# A minibinder at the strand edge of pea mitochondrial Hsp22

The surface this binder covers is an exposed β-strand edge, with a neighbouring patch of aromatic and aliphatic side chains bordered by arginines. It belongs to the small heat shock protein domain of the mitochondrial heat shock 22 kDa protein from Pisum sativum.

Target sequence: VLSAASRRGWDARETEDALFLRLDMPGLGKEDVKISVEQNTLTIKGEEGAKESEEKEKSGRRFSSRIDLPEKLYKIDVIKAEMKNGVLKVTVPKMKEEERNNVINVKVD

The starting minibinder, 70 residues long: GLQVELFSVNPKGNWILIEAFADEKRGRYRLLVYILFEKSGVPIYHEFDRSQKKDFESFLAIAIEKVRAQ

In silico complex, binder last:
């Protein structure tokens, strides 16, 4: 019987309303994860902070993922992230079609 | 190093392009997954160092499963 234990998982799916990303980070809490967006690139980094290495070597597990989000398609200013039970879930809402066309209606008084 | 490319086109607007690179000299593994909804492409990069080769293999296997599920 093959062992299925310890397999880290991930998922990425998109609906009409949002992009959903799931990253397994066993052993990490929300204080171990940094999430930022710079120039429409979503960067997710995690590092296990419990290691007792006395050497200069970093011995904790590290996680690094990067997602390139086209600005006109996603609402990067309202990205949500939750860390629970070693699972990071990120939600990136999508812009509606009228918002994506960059059309500005000017009122006529 | 290992290079794997897998391409799938989903008629309903979702597809996954998978590129996997193993740089054994630098001890780095990279997984790029493209997810397309209709016409928007979202590249997702996962990076792994030498100590995380098993994680890289797991993430790659899952990406391949996603392609096969389309």
């Amino acid at each position: 019987v093959l062992s299925a234990a310890s397999r880290r998982g991930w998922d990425a799916r998109e609906t009409e309303d949002a992009l959903f990303l799931r990253l397994d980070m066993p052993g990490l809490g929300k204080e171990d994860v940094k999430i930022s967006v710079e120039q429409n690139t979503l960067t997710i980094k995690g590092e296990e902070g419990a290691k007792e290495s006395e050497e200069k070597e970093k011995s904790g597990r590290r996680f690094s993922s990067r997602i390139d989000l086209p600005e006109k398609l996603y609402k990067i200013d309202v990205i949500k992230a939750e860390m629970k039970n070693g699972v990071l879930k990120v939600t990136v809402p999508k812009m509606k079609e009228e918002e994506r066309n960059n059309v500005i209606n000017v009122k006529v008084d | 190093g290992l290079q794997v490319e897998l391409f799938s086109v989903n008629p309903k607007g979702n597809w996954i392009l998978i590129e996997a690179f193993a740089d054994e000299k630098r001890g780095r593994y990279r997984l790029l997954v493209y997810i397309l909804f209709e016409k928007s492409g979202v590249p997702i990069y996962h990076e792994f160092d030498r100590s995380q080769k098993k994680d890289f293999e797991s993430f790659l296997a899952i990406a391949i499963e996603k392609v096969r599920a389309q």

The binder lays its fourth strand along that edge, making backbone hydrogen bonds to target Ser64, Arg66 and Asp68, while its helix crosses the target from Arg7 to Asp11. Each design is made from the best one so far, the working design, and compared with it. All structures and binding effects here are computed, and would take experiments to confirm.

## 1. G27R/D49E

G27R/D49E leaves the binder's predicted hold on the target far looser than at the start. Binder Gly27 has no stable contact to begin with, while Asp49 forms a salt bridge with target Arg62. The variant cannot be placed reliably on the target, so there are no new contacts to explain the loss or assign it to either substitution. We keep the starting design.

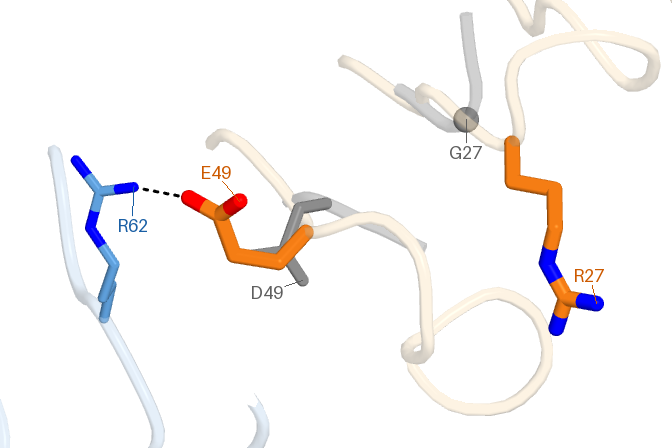
The G27R/D49E substitutions with target Arg62, showing old side chains in gray, new ones in orange and the target in blue. Dashes in these pictures mark polar contacts in a single prediction; the text follows the consensus of the predictions, so the two can differ.

## 2. P43F/D49E

Checked in silico, P43F/D49E looks like a large upgrade. Binder Phe43 keeps the backbone bond that proline made to target Asp68, and the longer Glu49 lies against target Arg62 as well as pairing with its charge. Elsewhere, binder Lys39 and Ser40 pick up target Glu97 and Tyr74, while Asp55 and Phe59 let go of target Arg8.

Replacing proline may make the pairing strand more regular, but neither substitution is tested alone. Both go into the working design.

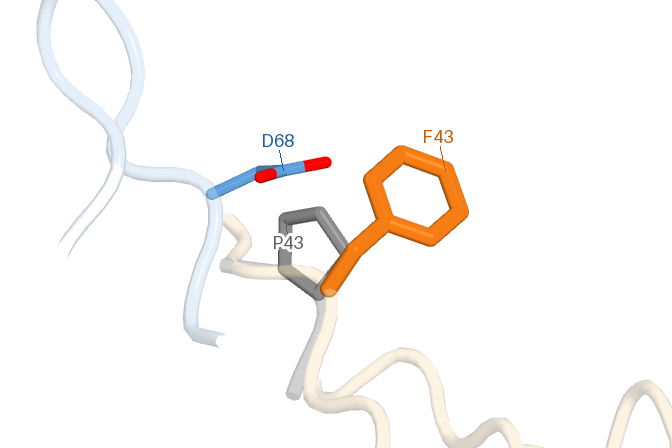
P43F beside target Asp68.

## 3. D55E

Predicted binding deteriorates sharply after D55E. Binder Asp55, on the helix, now forms a salt bridge with target Arg61. Glutamate keeps the charge and adds just one methylene, yet no dependable bound arrangement emerges, which leaves the loss unexplained. Asp55 stays.

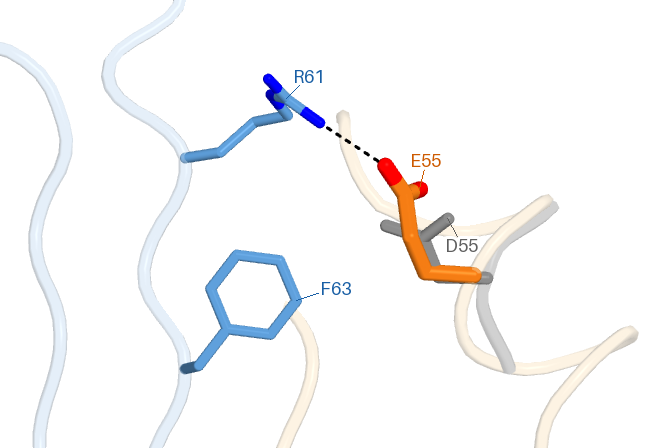
D55E with target Arg61 and Phe63.

## 4. S51D

Set against the working design, the S51D variant is computed to bind far worse. Binder Ser51 sits in a loop and just grazes target Ser59, whereas aspartate finds no lasting partner. Binder Trp15 and Ile44 also come off target Trp10, and binder Arg50 moves near the like charge of target Arg62. These indirect shifts may account for the cost, and we keep serine.

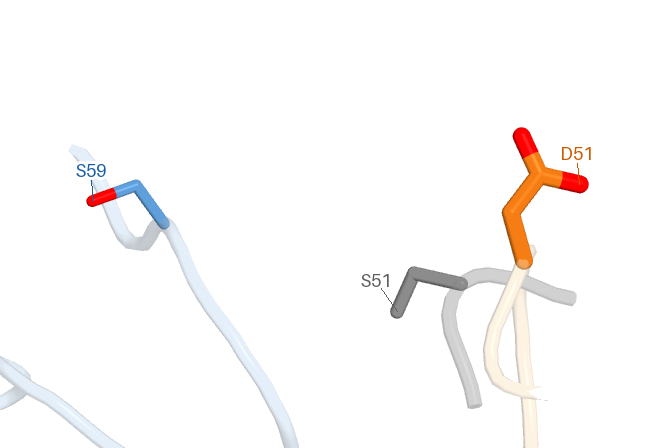
S51D near target Ser59.

## 5. Y45E/E49D/F59L

Y45E/E49D/F59L leaves the modelled grip much looser. On the binder's pairing strand, Glu45 keeps the backbone bond to target Arg66 but trades the tyrosine's packing for a salt bridge. Asp49 still pairs with target Arg62 without lying along it. On the helix, Leu59 retains target Gly9 but loses the phenylalanine's contacts with Trp10.

Each substitution gives up some packing, which the new charge pair apparently cannot repay, though I can't single one out. None is kept.

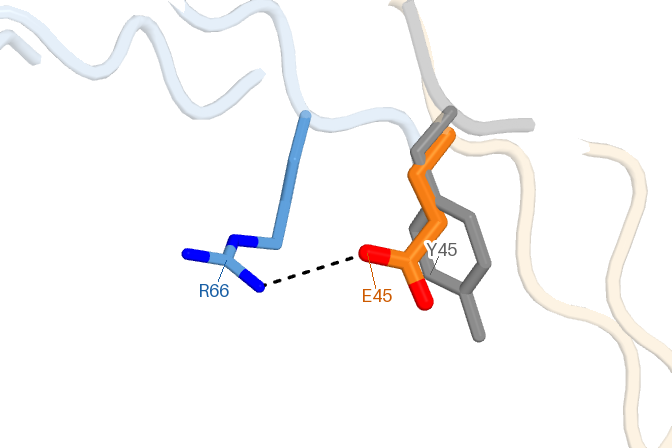
Y45E opposite target Arg66.

## 6. H46N/Q52S/F59L

In silico, H46N/Q52S/F59L looks like an upgrade. Locally the binder only sheds contacts: Asn46 keeps the histidine's hydrogen bond to target Ser65 but leaves Trp10, Ser52 gives up the glutamine's hold on target Arg62, and Leu59 loses target Trp10 and only brushes Gly9.

However, binder Phe48 now settles onto target Trp10 and Phe63, and binder Phe37 reaches target Ala12. The smaller side chains may collectively make room for Phe48. All three substitutions are carried forward.

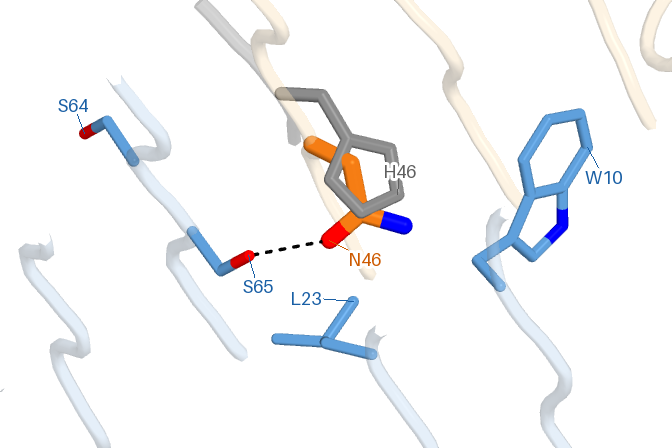
H46N among target Trp10, Leu23, Ser64 and Ser65.

## 7. F48L

Binding is predicted to fall steeply after F48L. From the pairing strand, binder Phe48 spans target Trp10, Leu23 and Phe63, while leucine reaches only Phe63. Binder Phe37 also slips off target Arg13 and Leu19, and new hydrogen bonds nearby do not compensate. This patch seems to need the breadth of a ring as well as its hydrophobicity, so Phe48 stays.

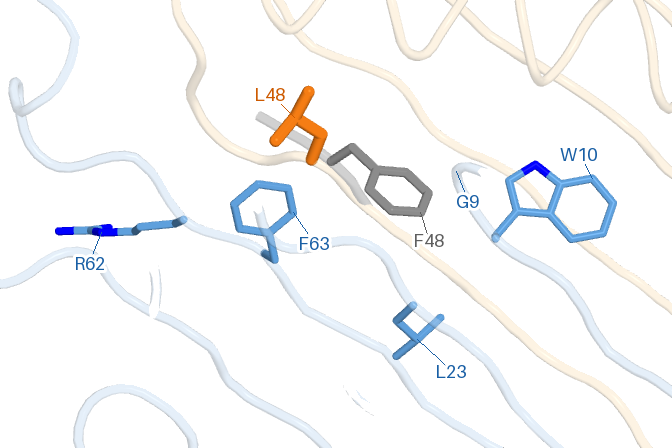
F48L with the surrounding target residues, including Trp10, Leu23 and Phe63.

## 8. L59H

Compared with the working design, the L59H variant has worse predicted binding. Binder Leu59 hardly meets target Gly9, while histidine rests against target Arg8 and hydrogen-bonds to its backbone. These added contacts do not explain the decline. Stripping water from a polar ring could be costly, as could the lost contact between binder Arg50 and target Phe63. We keep Leu59.

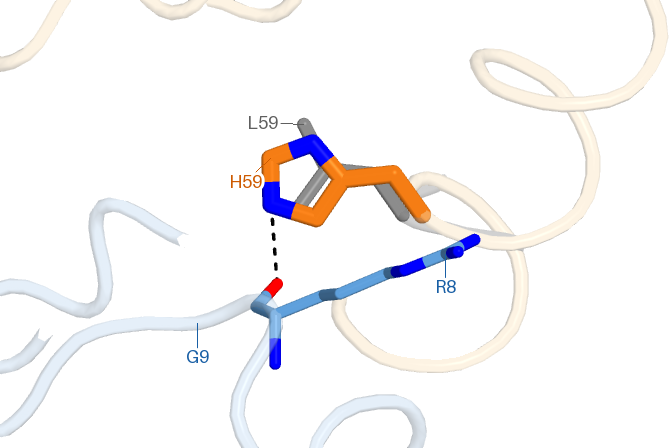
L59H beside target Arg8 and Gly9.

## 9. D55E

Made on the present working design, D55E leaves the predicted hold about as it was. Either acid on the binder forms the salt bridge to target Arg61. The same substitution is very costly in design 3, so its effect appears to depend on the background, which now includes H46N/Q52S/F59L. With no clear gain, Asp55 remains.

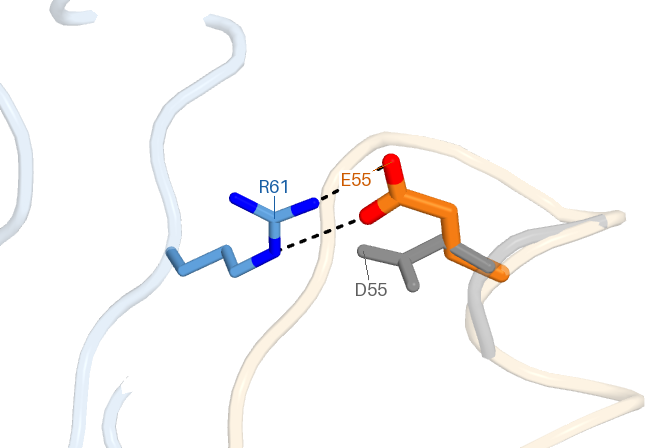
D55E facing target Arg61.

## 10. F37M/A63M

By computation, F37M/A63M looks like a downgrade. Phe37, on the binder's third strand, covers target Ala12, Arg13, Glu14 and Leu19, and methionine retains only Leu19. On the helix, Met63 adds target Gly9 to the alanine's contact with Trp10, while binder Val33 loses that tryptophan. I suspect the missing ring, but crowding at Trp10 could also contribute. Neither substitution is kept.

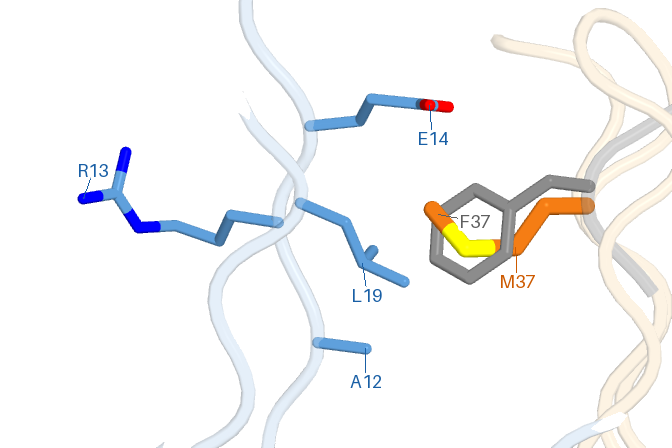
F37M with target Ala12, Arg13, Glu14 and Leu19.

## 11. R50Y

Predicted binding improves slightly after R50Y. Binder Arg50, at the end of the pairing strand, lies against target Arg61 and Phe63, bringing positive charges close together. Tyrosine keeps both contacts without the charge, and binder Glu49 regains its salt bridge to target Arg62. Relief of repulsion is a plausible reason for the small gain, and Tyr50 joins the working design.

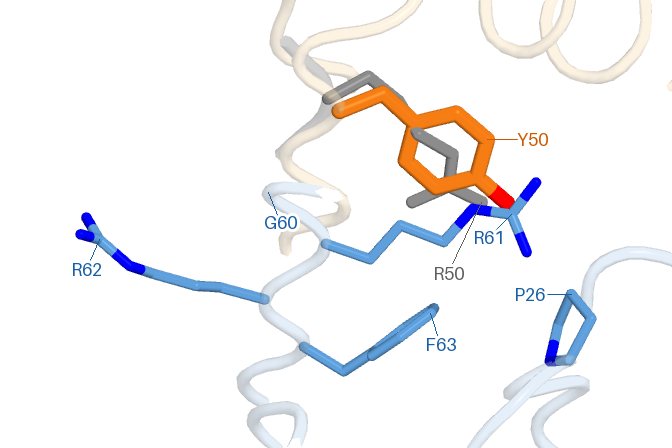
R50Y near target Pro26 and the stretch from Gly60 to Phe63.

## 12. S40V

Weighed against the working design, the S40V variant is expected to bind far worse. Binder Ser40 hydrogen-bonds from its loop to target Glu14. Valine touches target Glu14 and Leu19 but has no hydroxyl to offer, and binder Phe37 loses target Arg13 and Glu14. A branched, nonpolar group probably both deprives the carboxylate of a partner and disturbs the nearby ring. Serine stays.

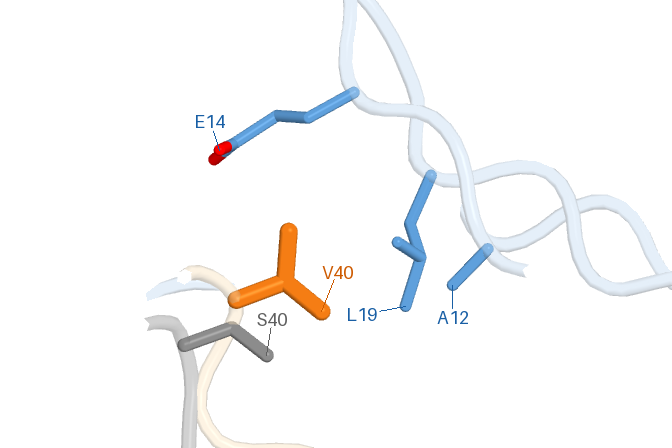
S40V with target Ala12, Glu14 and Leu19, the old binder superimposed on the new pose.

## 13. F43K/I62T/K66Y

F43K/I62T/K66Y leaves the computed hold far looser. Binder Lys43 preserves the backbone bond to target Asp68, and Thr62 touches target Arg7 and Arg8 as isoleucine does. Binder Tyr66 still lies on target Trp10 and adds Arg8, but loses the lysine's hydrogen bond to the Trp10 backbone.

Farther off, binder Phe37 loses target Leu19, Phe48 loses target Leu23, and Glu49 loses its bridge to target Arg62. That suggests a broad shift in fit, which can't be pinned on one substitution. All three are dropped.

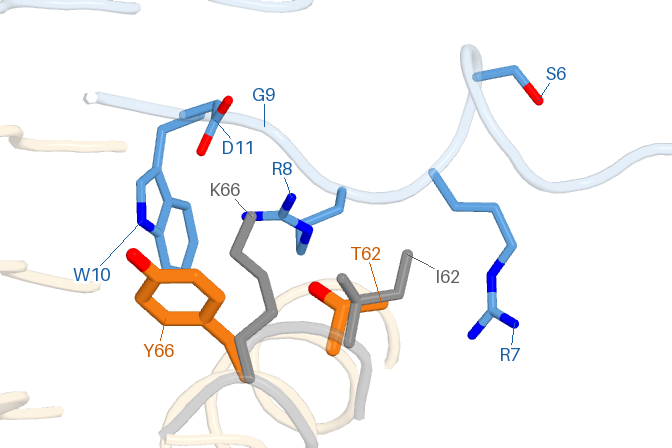
I62T/K66Y along the target from Ser6 to Asp11.

## 14. S40K/D55Q

Modelled binding deteriorates greatly after S40K/D55Q. In the working design, binder Ser40 hydrogen-bonds to target Glu14 and binder Asp55 pairs with target Arg61. The variant yields no trustworthy complex, so I can only guess at the cause: a bulky lysine in the loop, the missing helix charge, or both. Neither substitution is kept.

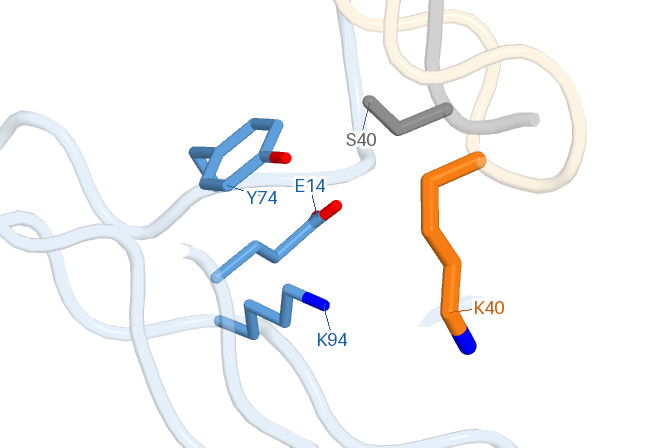
S40K with target Glu14, Tyr74 and Lys94.

## What the target wants

The best design overall is design 11, which carries P43F/H46N/D49E/R50Y/Q52S/F59L. It is predicted to bind far better than the start, with a confidently modelled interface.

Final sequence: GLQVELFSVNPKGNWILIEAFADEKRGRYRLLVYILFEKSGVFIYNEFEYSSKKDFESLLAIAIEKVRAQ

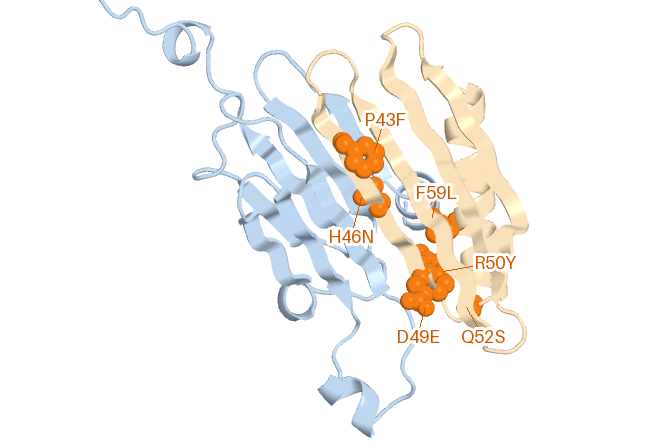
The whole final complex, with the target in pale blue, the binder in pale orange and side chains that differ from the start as orange spheres.

The predictions favor a binder strand, from position 43 to 49, that pairs backbone to backbone with target Arg62 through Asp68. Beside it, they favor a broad aromatic at binder position 48, covering target Trp10, Leu23 and Phe63, where leucine falls well short. Binder Ile16, Val33, Ala63 and Lys66 also gather around that tryptophan. Rings at binder positions 37 and 45, and phenylalanine over proline at 43, seem preferred too, though that evidence comes from combined substitutions.

At the rim, the predictions favor a small hydrogen-bonding residue at binder position 40 for target Glu14. Facing target Arg61 and Arg62, they favor acids at binder positions 49 and 55 and, slightly, a neutral aromatic at 50. They weigh against valine at binder position 40, aspartate at 51 and histidine at 59, and more generally against gaining new contacts at the expense of the aromatic packing already in place.